Nanobody variants against an AB hydrolase-1 domain-containing protein

Target, an AB hydrolase-1 domain-containing protein: MLFKTSDNVEINYQLTGKGKIIVLVNGFGAYQEIWSAQVPFLNKLEYQVLTYDHRNMGKSQRTEKGHTIERLTQDLNELTSFLKIKQAIFIGHSMGASIIFCLMKNNPKLVKQTLLIDQSPKMLNDENWKYGFMDYTKENYLKKCQERPRVHETYNGLNNNVYAKLMKAKKANPFNRKDNVDLLENHMSLDWRKVLETTTIPTTFFVAKESPYYREGYEKNLKQKNSRINSFIMSPTGHVIMAEIPQQFNIKLKDILK

Starting nanobody, numbered sequentially along the chain: QVQLVESGGGLVQAGGSLRLSCAASGFTDSIYITNWFRRAPGKEREFVAAISGRRDKTFYTDSVQGRFTISRDHAKNTVSLQMNSLRPEDTAVYYCAALSDGILDSDFYWGQGTRVTVSA

Co-folded model of the target and the binder:
Amino acid sequence: MLFKTSDNVEINYQLTGKGKIIVLVNGFGAYQEIWSAQVPFLNKLEYQVLTYDHRNMGKSQRTEKGHTIERLTQDLNELTSFLKIKQAIFIGHSMGASIIFCLMKNNPKLVKQTLLIDQSPKMLNDENWKYGFMDYTKENYLKKCQERPRVHETYNGLNNNVYAKLMKAKKANPFNRKDNVDLLENHMSLDWRKVLETTTIPTTFFVAKESPYYREGYEKNLKQKNSRINSFIMSPTGHVIMAEIPQQFNIKLKDILK
Amino acid sequence: QVQLVESGGGLVQAGGSLRLSCAASGFTDSIYITNWFRRAPGKEREFVAAISGRRDKTFYTDSVQGRFTISRDHAKNTVSLQMNSLRPEDTAVYYCAALSDGILDSDFYWGQGTRVTVSA
């Protein structure tokens, strides 16, 4: 299905099932199909599930416009308004979690509860913050973003069925990383700690023990400042928890949603 | 320059076996994931099998599970697909495809393919 944003960009989305609404928000370079182990599971639990591809990704329109977390958040605001969604549970992976942080700041009434998969609230390391993305700092990130990190995202690879669907989507609609480096640079530059320290929205972090991107500890730092922050360390898994160990993730997700 | 070269295709009768090989060259780092795809006559390319990571985790589409085995020789930088109990519906051009980067934010390097024909 297609939705057109206020700045005239076509967004591909899927809305399936019946019941209370869960919105699944993709990371950088990702596809809606990454959630293929969650959508039928959540539908069976009587949730209506919204997935979509970000601008310049997946089946959505390629465009030079709006390569910022703030614009991607506004796309989500506009999509939910178009679908007449007044409140939902938001689950975000990586950059998708940062879009939800931005949504919590800009439109908190829309967010009933949020679950966040392997994303630090501040990606740039400094003398007082060691929980950023790899070794990226304010001084080096613009250069480092020019090339993909030489690490494996996953610890054990993805679940077979999720992998098959993702490879079909990727073949049909290739991602062009070079055309999205400016989005990545914007994403890296942002600090969401104040939003998370002050939010009243129930918030759960899923922390990947074997993530190549983030070390654990940011979730405890946040919890010390805001008791509404909960977290679970998932192991063994790398960056893409919901697709690498979908059965374990889904069991925990069901418990949290109760 | 990055290259993937498939070999081992041919004609085989139903119930028979073939072993495909994919040789990789020109990569500056280890290949993250090597995949096999196939294209049957008049159909789109479909996923068959993959091997990934330092632990050589394997993935198979349902129709080949238990009949096909993917393996890696790290010393030779090659990936093999052992295809047993072949059926006429396995007839296709088989392609090797590699991801040298991440799964989500990269694209495939493709081989040129090797033809497999399974006669009744």

No experiments stand behind these structures or binding outcomes; all are predictions.

1. The first round made two substitutions in the binder's CDR1, T28I and T34M. The starting nanobody could not be placed reliably on the target, so neither threonine had assignable contacts. The variant was annotated as strongly affinity-enhancing in the prediction and became the working design. Neither I28 nor M34 touched the target consistently, so direct contacts did not explain the gain. One or both may have supported the loop's shape through hydrophobic packing within the nanobody.

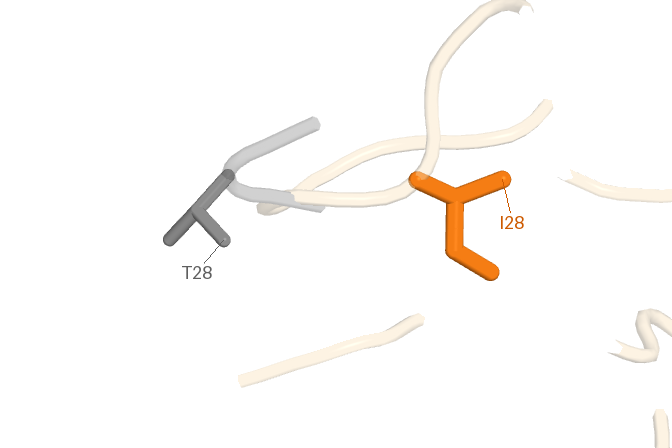
T28I, with the old binder laid onto the new pose, the old side chain gray and the new orange; target residues, blue in close-ups, are too distant to appear here. Dashes in these pictures mark polar contacts in a single prediction; only those that persist from model to model count as bonds in the text.

2. Next came D29E in CDR1 and R54Y in CDR2. Binder D29 had formed a salt bridge with target R150, while R54 lay against target H152 and Y155. As for predicted binding, the pair hurt it badly and was dropped. Y54 kept both neighbors, but E29 had no stable contact, and binder I31 lost its packing on target V151 and H152. Glutamate's extra length may have spoiled the salt bridge despite its unchanged charge, though Y54 could also have been responsible.

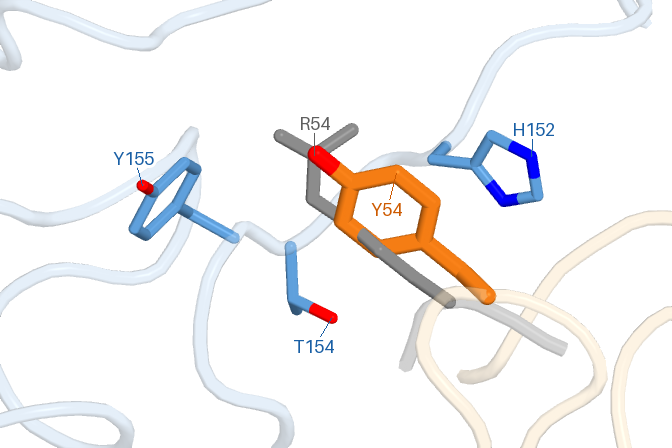
R54Y beside target H152, T154 and Y155.

3. I33L changed a CDR1 residue that had rested on Y163, in a target helix. It was judged a likely major setback, and I33 stayed. The variant had no dependable pose from which to read contacts. Leucine is as large as isoleucine and similarly hydrophobic, so the position probably depended on shape, particularly isoleucine's branch next to the backbone.

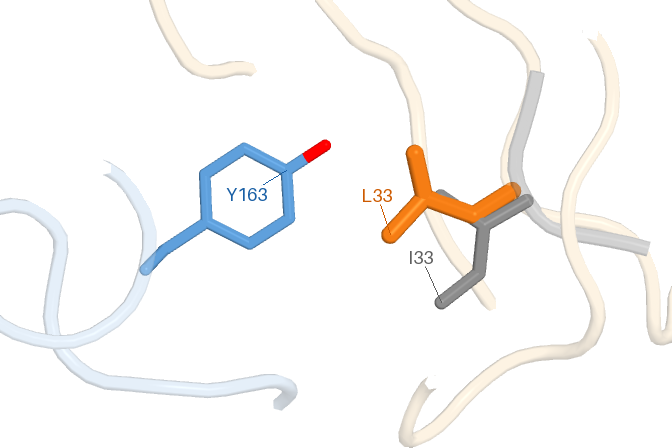
I33L beside target Y163.

4. A50G removed a CDR2 methyl group that had also packed against target Y163. The prediction was that binding would improve greatly if it were introduced, and it joined the working design. G50 only grazed Y163, but in CDR3, I103 gained packing on target Y163 and M167, and F108 on target K171. Binder K57 lost a hydrogen bond to the backbone of target N156. Removing the methyl plausibly let the target helix settle against CDR3, trading a small contact for a broader one.

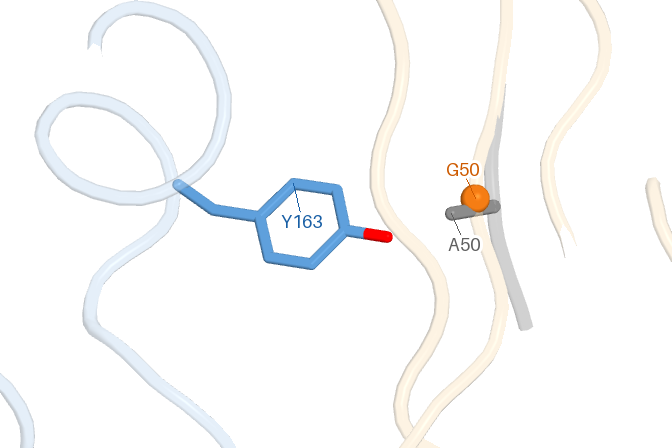
A50G beside target Y163.

5. This round combined S30L in CDR1 with D101M in CDR3. S30 had only brushed target H152, whereas D101 had packed against target R150 and formed a salt bridge with it. The sequence containing both was predicted to bind far more loosely and was set aside. L30 and M101 each lay against R150, with M101 also reaching target V151, while binder I31 lost its packing along that loop. Nonpolar contact was probably a poor replacement for pairing the arginine's charge, although neither substitution was tested alone.

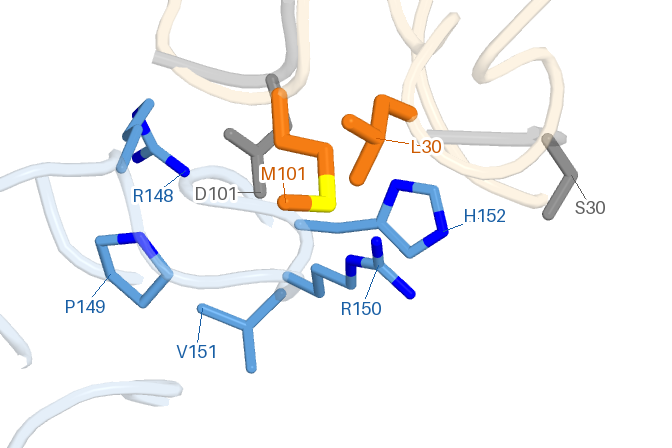
D101M and S30L beside the target stretch from R148 to H152.

6. D105Q and D107W replaced two acidic CDR3 residues. D105 had made a salt bridge to target R177 and packed on target F28 and F175, despite sitting near the target's negatively charged E153. D107 had rested on target P174. The variant was annotated as sharply lowering predicted affinity and was not kept. Q105 made only glancing contacts, W107 leaned on target R148, and binder F37 and L99 lost packing on target K171 and K170, respectively. Losing the salt bridge may have outweighed any relief from repulsion, or the bulky tryptophan may have displaced the loop.

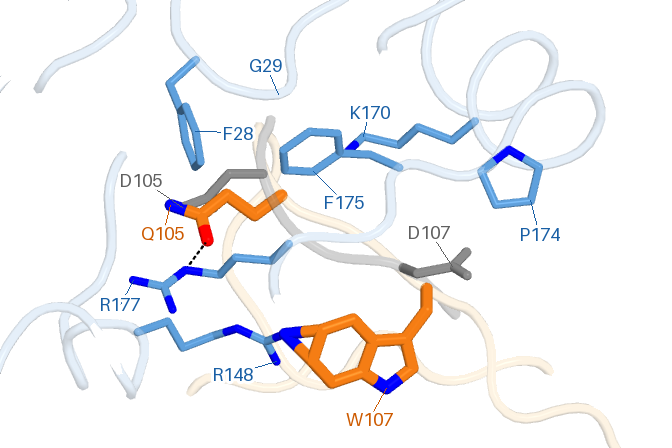
D105Q and D107W with target F28, R148, K170, P174, F175 and R177.

7. L99F and S106P were also in CDR3. L99 had packed against target M167 and K170, and the backbone of S106 had hydrogen-bonded to that same lysine. On the question of binding, the pair was predicted to do serious harm, so the working design stood. No reliable pose emerged. Proline restricts the backbone and lacks an amide hydrogen, while phenylalanine needs more room than leucine, so either could have disturbed the fit against the helix.

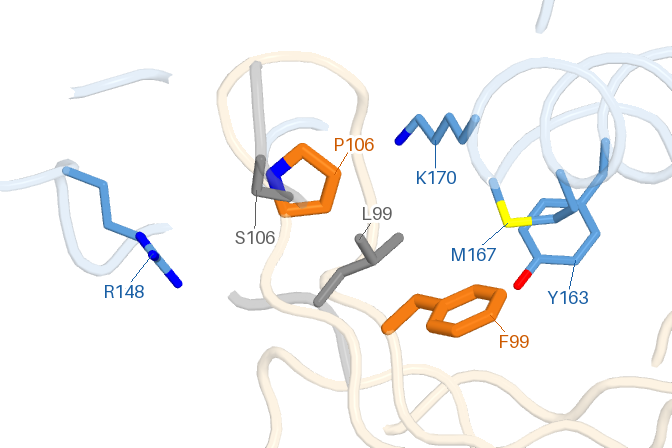
L99F and S106P with target R148, Y163, M167 and K170.

8. I51P altered a CDR2 residue that had made only marginal contact with target Y163. The prediction marked it as a likely large setback, and it was discarded. P51 remained at the fringe of Y163, but the binder shifted. Its S52 and G53 gained hydrogen bonds to target N160, while its N35 lost one to Y163 and its I31 came off target R150 and V151. Proline probably distorted the strand leading into CDR2, with effects well beyond its own contacts.

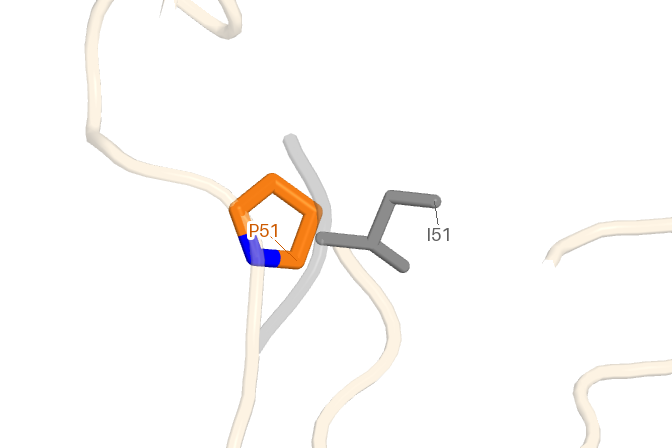
I51P, with the old binder laid onto the new pose and no target residue near enough to draw.

9. L104N and D107Q came together in CDR3. L104 had packed on target A30 and I34, with a backbone hydrogen bond to target K170, and D107 had touched target P174. If both were introduced, binding was expected to weaken greatly, so neither was retained. N104 and Q107 merely skimmed the surface, and binder I103 lost its packing on target Y163 and M167. A smaller, polar residue plausibly suited the leucine's hydrophobic site poorly, though Q107 may have shared the blame.

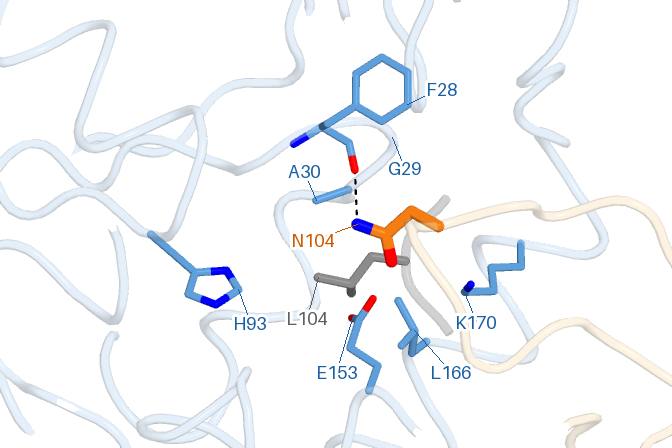
L104N among target F28, G29, A30, H93, E153, L166 and K170.

10. S100V was paired with D107E. Binder S100 had scarcely reached target R148, and D107 had sat against target P174. The sequence containing the pair bound more tightly in the prediction and became the working design. The V100 backbone hydrogen-bonded to target R150, and E107 packed on target F175. The backbones of binder D101 and L104 gained hydrogen bonds to target R148 and E153, respectively, and framework F37 met target M167. Glutamate's reach, perhaps with stiffening from valine, may have seated CDR3 better.

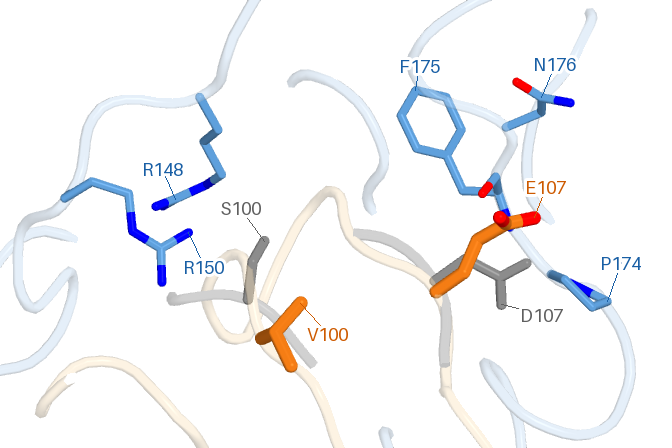
D107E and S100V with target R148, R150, P174, F175 and N176.

11. D29L and F108M changed CDR1 and CDR3. D29 had paired with target R150, and the F108 ring had lain across target M167, K170 and K171. The computed annotation was strongly affinity-lowering, and the variant was dropped. L29 made no lasting contact, and M108 kept only K170. The salt bridges from binder E44 to target K171 and from binder D101 to target R150 also disappeared. Both the missing charge and the loss of a broad, rigid ring were plausible causes.

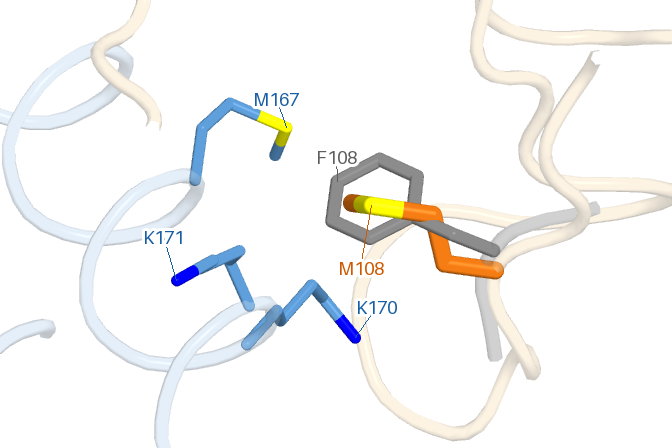
F108M beside target M167, K170 and K171.

12. E107D restored the shorter acid where binder E107 had packed on target F175, leaving V100 in place. Taken alone, it hurt predicted binding severely, so E107 stayed. D107 made only faint contact with target P174 and F175. With charge unchanged, the extra methylene appeared to matter for reaching the aromatic ring. This supported a role for E107 in round 10, without establishing any benefit from V100 itself.

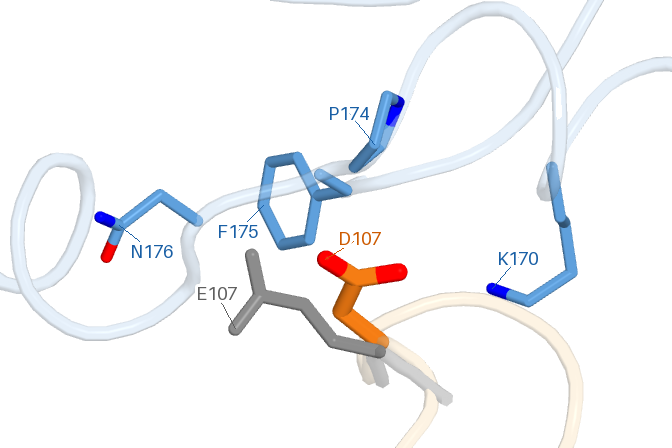
E107D beside target K170, P174, F175 and N176.

13. R54H was tried with L99Y. Binder R54 had packed against and hydrogen-bonded to target H152, and L99 had rested on target M167 and K170. The pair was likely a substantial setback for predicted binding and was not carried forward. H54 kept the packing without the hydrogen bond, and Y99 added target Y163 to its contacts. However, the pose moved, and framework F37 and E44 lost contacts with the target helix. As in round 7, an aromatic residue at 99 may have been too bulky.

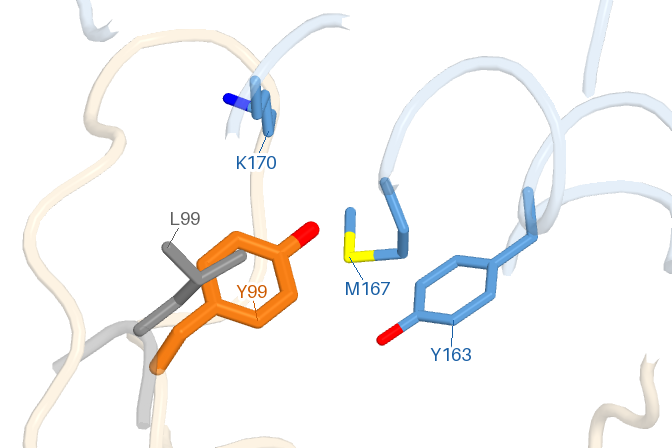
L99Y beside target Y163, M167 and K170.

14. R54H was then combined with F59V, both in CDR2. R54 had engaged target H152, and F59 had packed on target N160 and Y163. With these introduced, binding was expected to stay about the same, and the working design was left unchanged. V59 kept both partners, while H54 packed on target H152 and Y155 and made a backbone-to-backbone hydrogen bond with the latter. Binder E44 lost its salt bridge to target K171. Both positions seemed tolerant, pointing toward L99Y as the trouble in round 13, although offsetting effects remained possible.

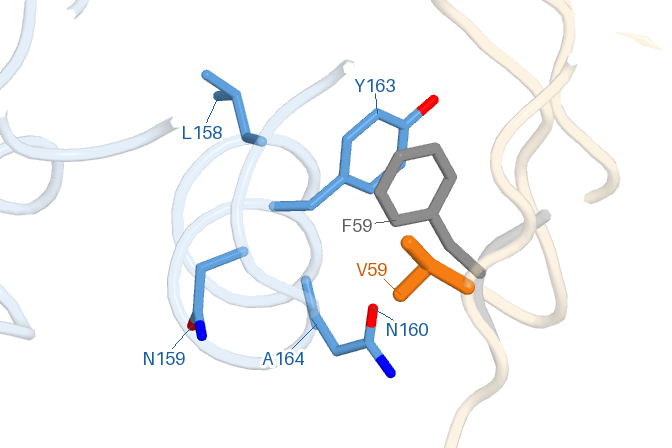
F59V beside target L158, N159, N160, Y163 and A164.

15. G50A was paired with S106I. Binder G50 had lightly touched target Y163, and the S106 backbone had hydrogen-bonded to target K170. The sequence containing both was modelled as binding much more loosely and was rejected. It gave no trustworthy pose. Restoring alanine presumably undid the gain of round 4, but earlier designs with A50 had held a pose, so the branched isoleucine may also have strained CDR3.

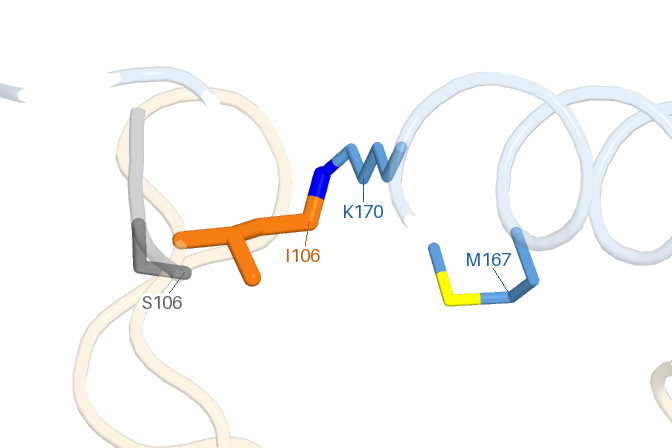
S106I beside target M167 and K170.

The best design overall came from round 10 and carried T28I, T34M, A50G, S100V and D107E. It was predicted to bind far better than the start, with a confidently modelled interface.

Final sequence: QVQLVESGGGLVQAGGSLRLSCAASGFIDSIYIMNWFRRAPGKEREFVAGISGRRDKTFYTDSVQGRFTISRDHAKNTVSLQMNSLRPEDTAVYYCAALVDGILDSEFYWGQGTRVTVSA

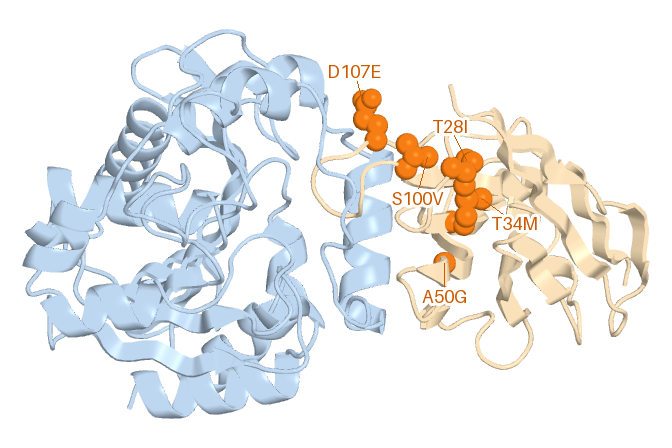
The whole final complex, with the target pale blue, the binder pale orange and side chains that differ from the start as orange spheres.

The predictions favored a closely fitted hydrophobic surface against the target helix bearing Y163, M167, K170 and K171. Binder I33, L99, I103 and F108 supplied it, together with framework F37, F47 and W110, while G50 apparently left room for it to close. Single substitutions supported isoleucine over leucine at 33 and glycine over alanine at 50. Away from the contacts, I28 and M34 were favored as a pair.

Along the target's loops, the predictions favored acids facing arginines: binder D29 and D101 at target R150, and binder D105 at target R148 and R177. They also favored glutamate at binder position 107, long enough to reach target F175, and a CDR3 that kept hydrophobic L104 and its backbone hydrogen bonds to target E153 and K170. Binder positions 54 and 59 accepted histidine and valine together.

The predictions disfavored proline at binder position 51 and, on the less direct evidence of paired substitutions, aromatics at 99, proline or isoleucine at 106, asparagine at 104, methionine at 108 and replacement of the salt-bridging aspartates.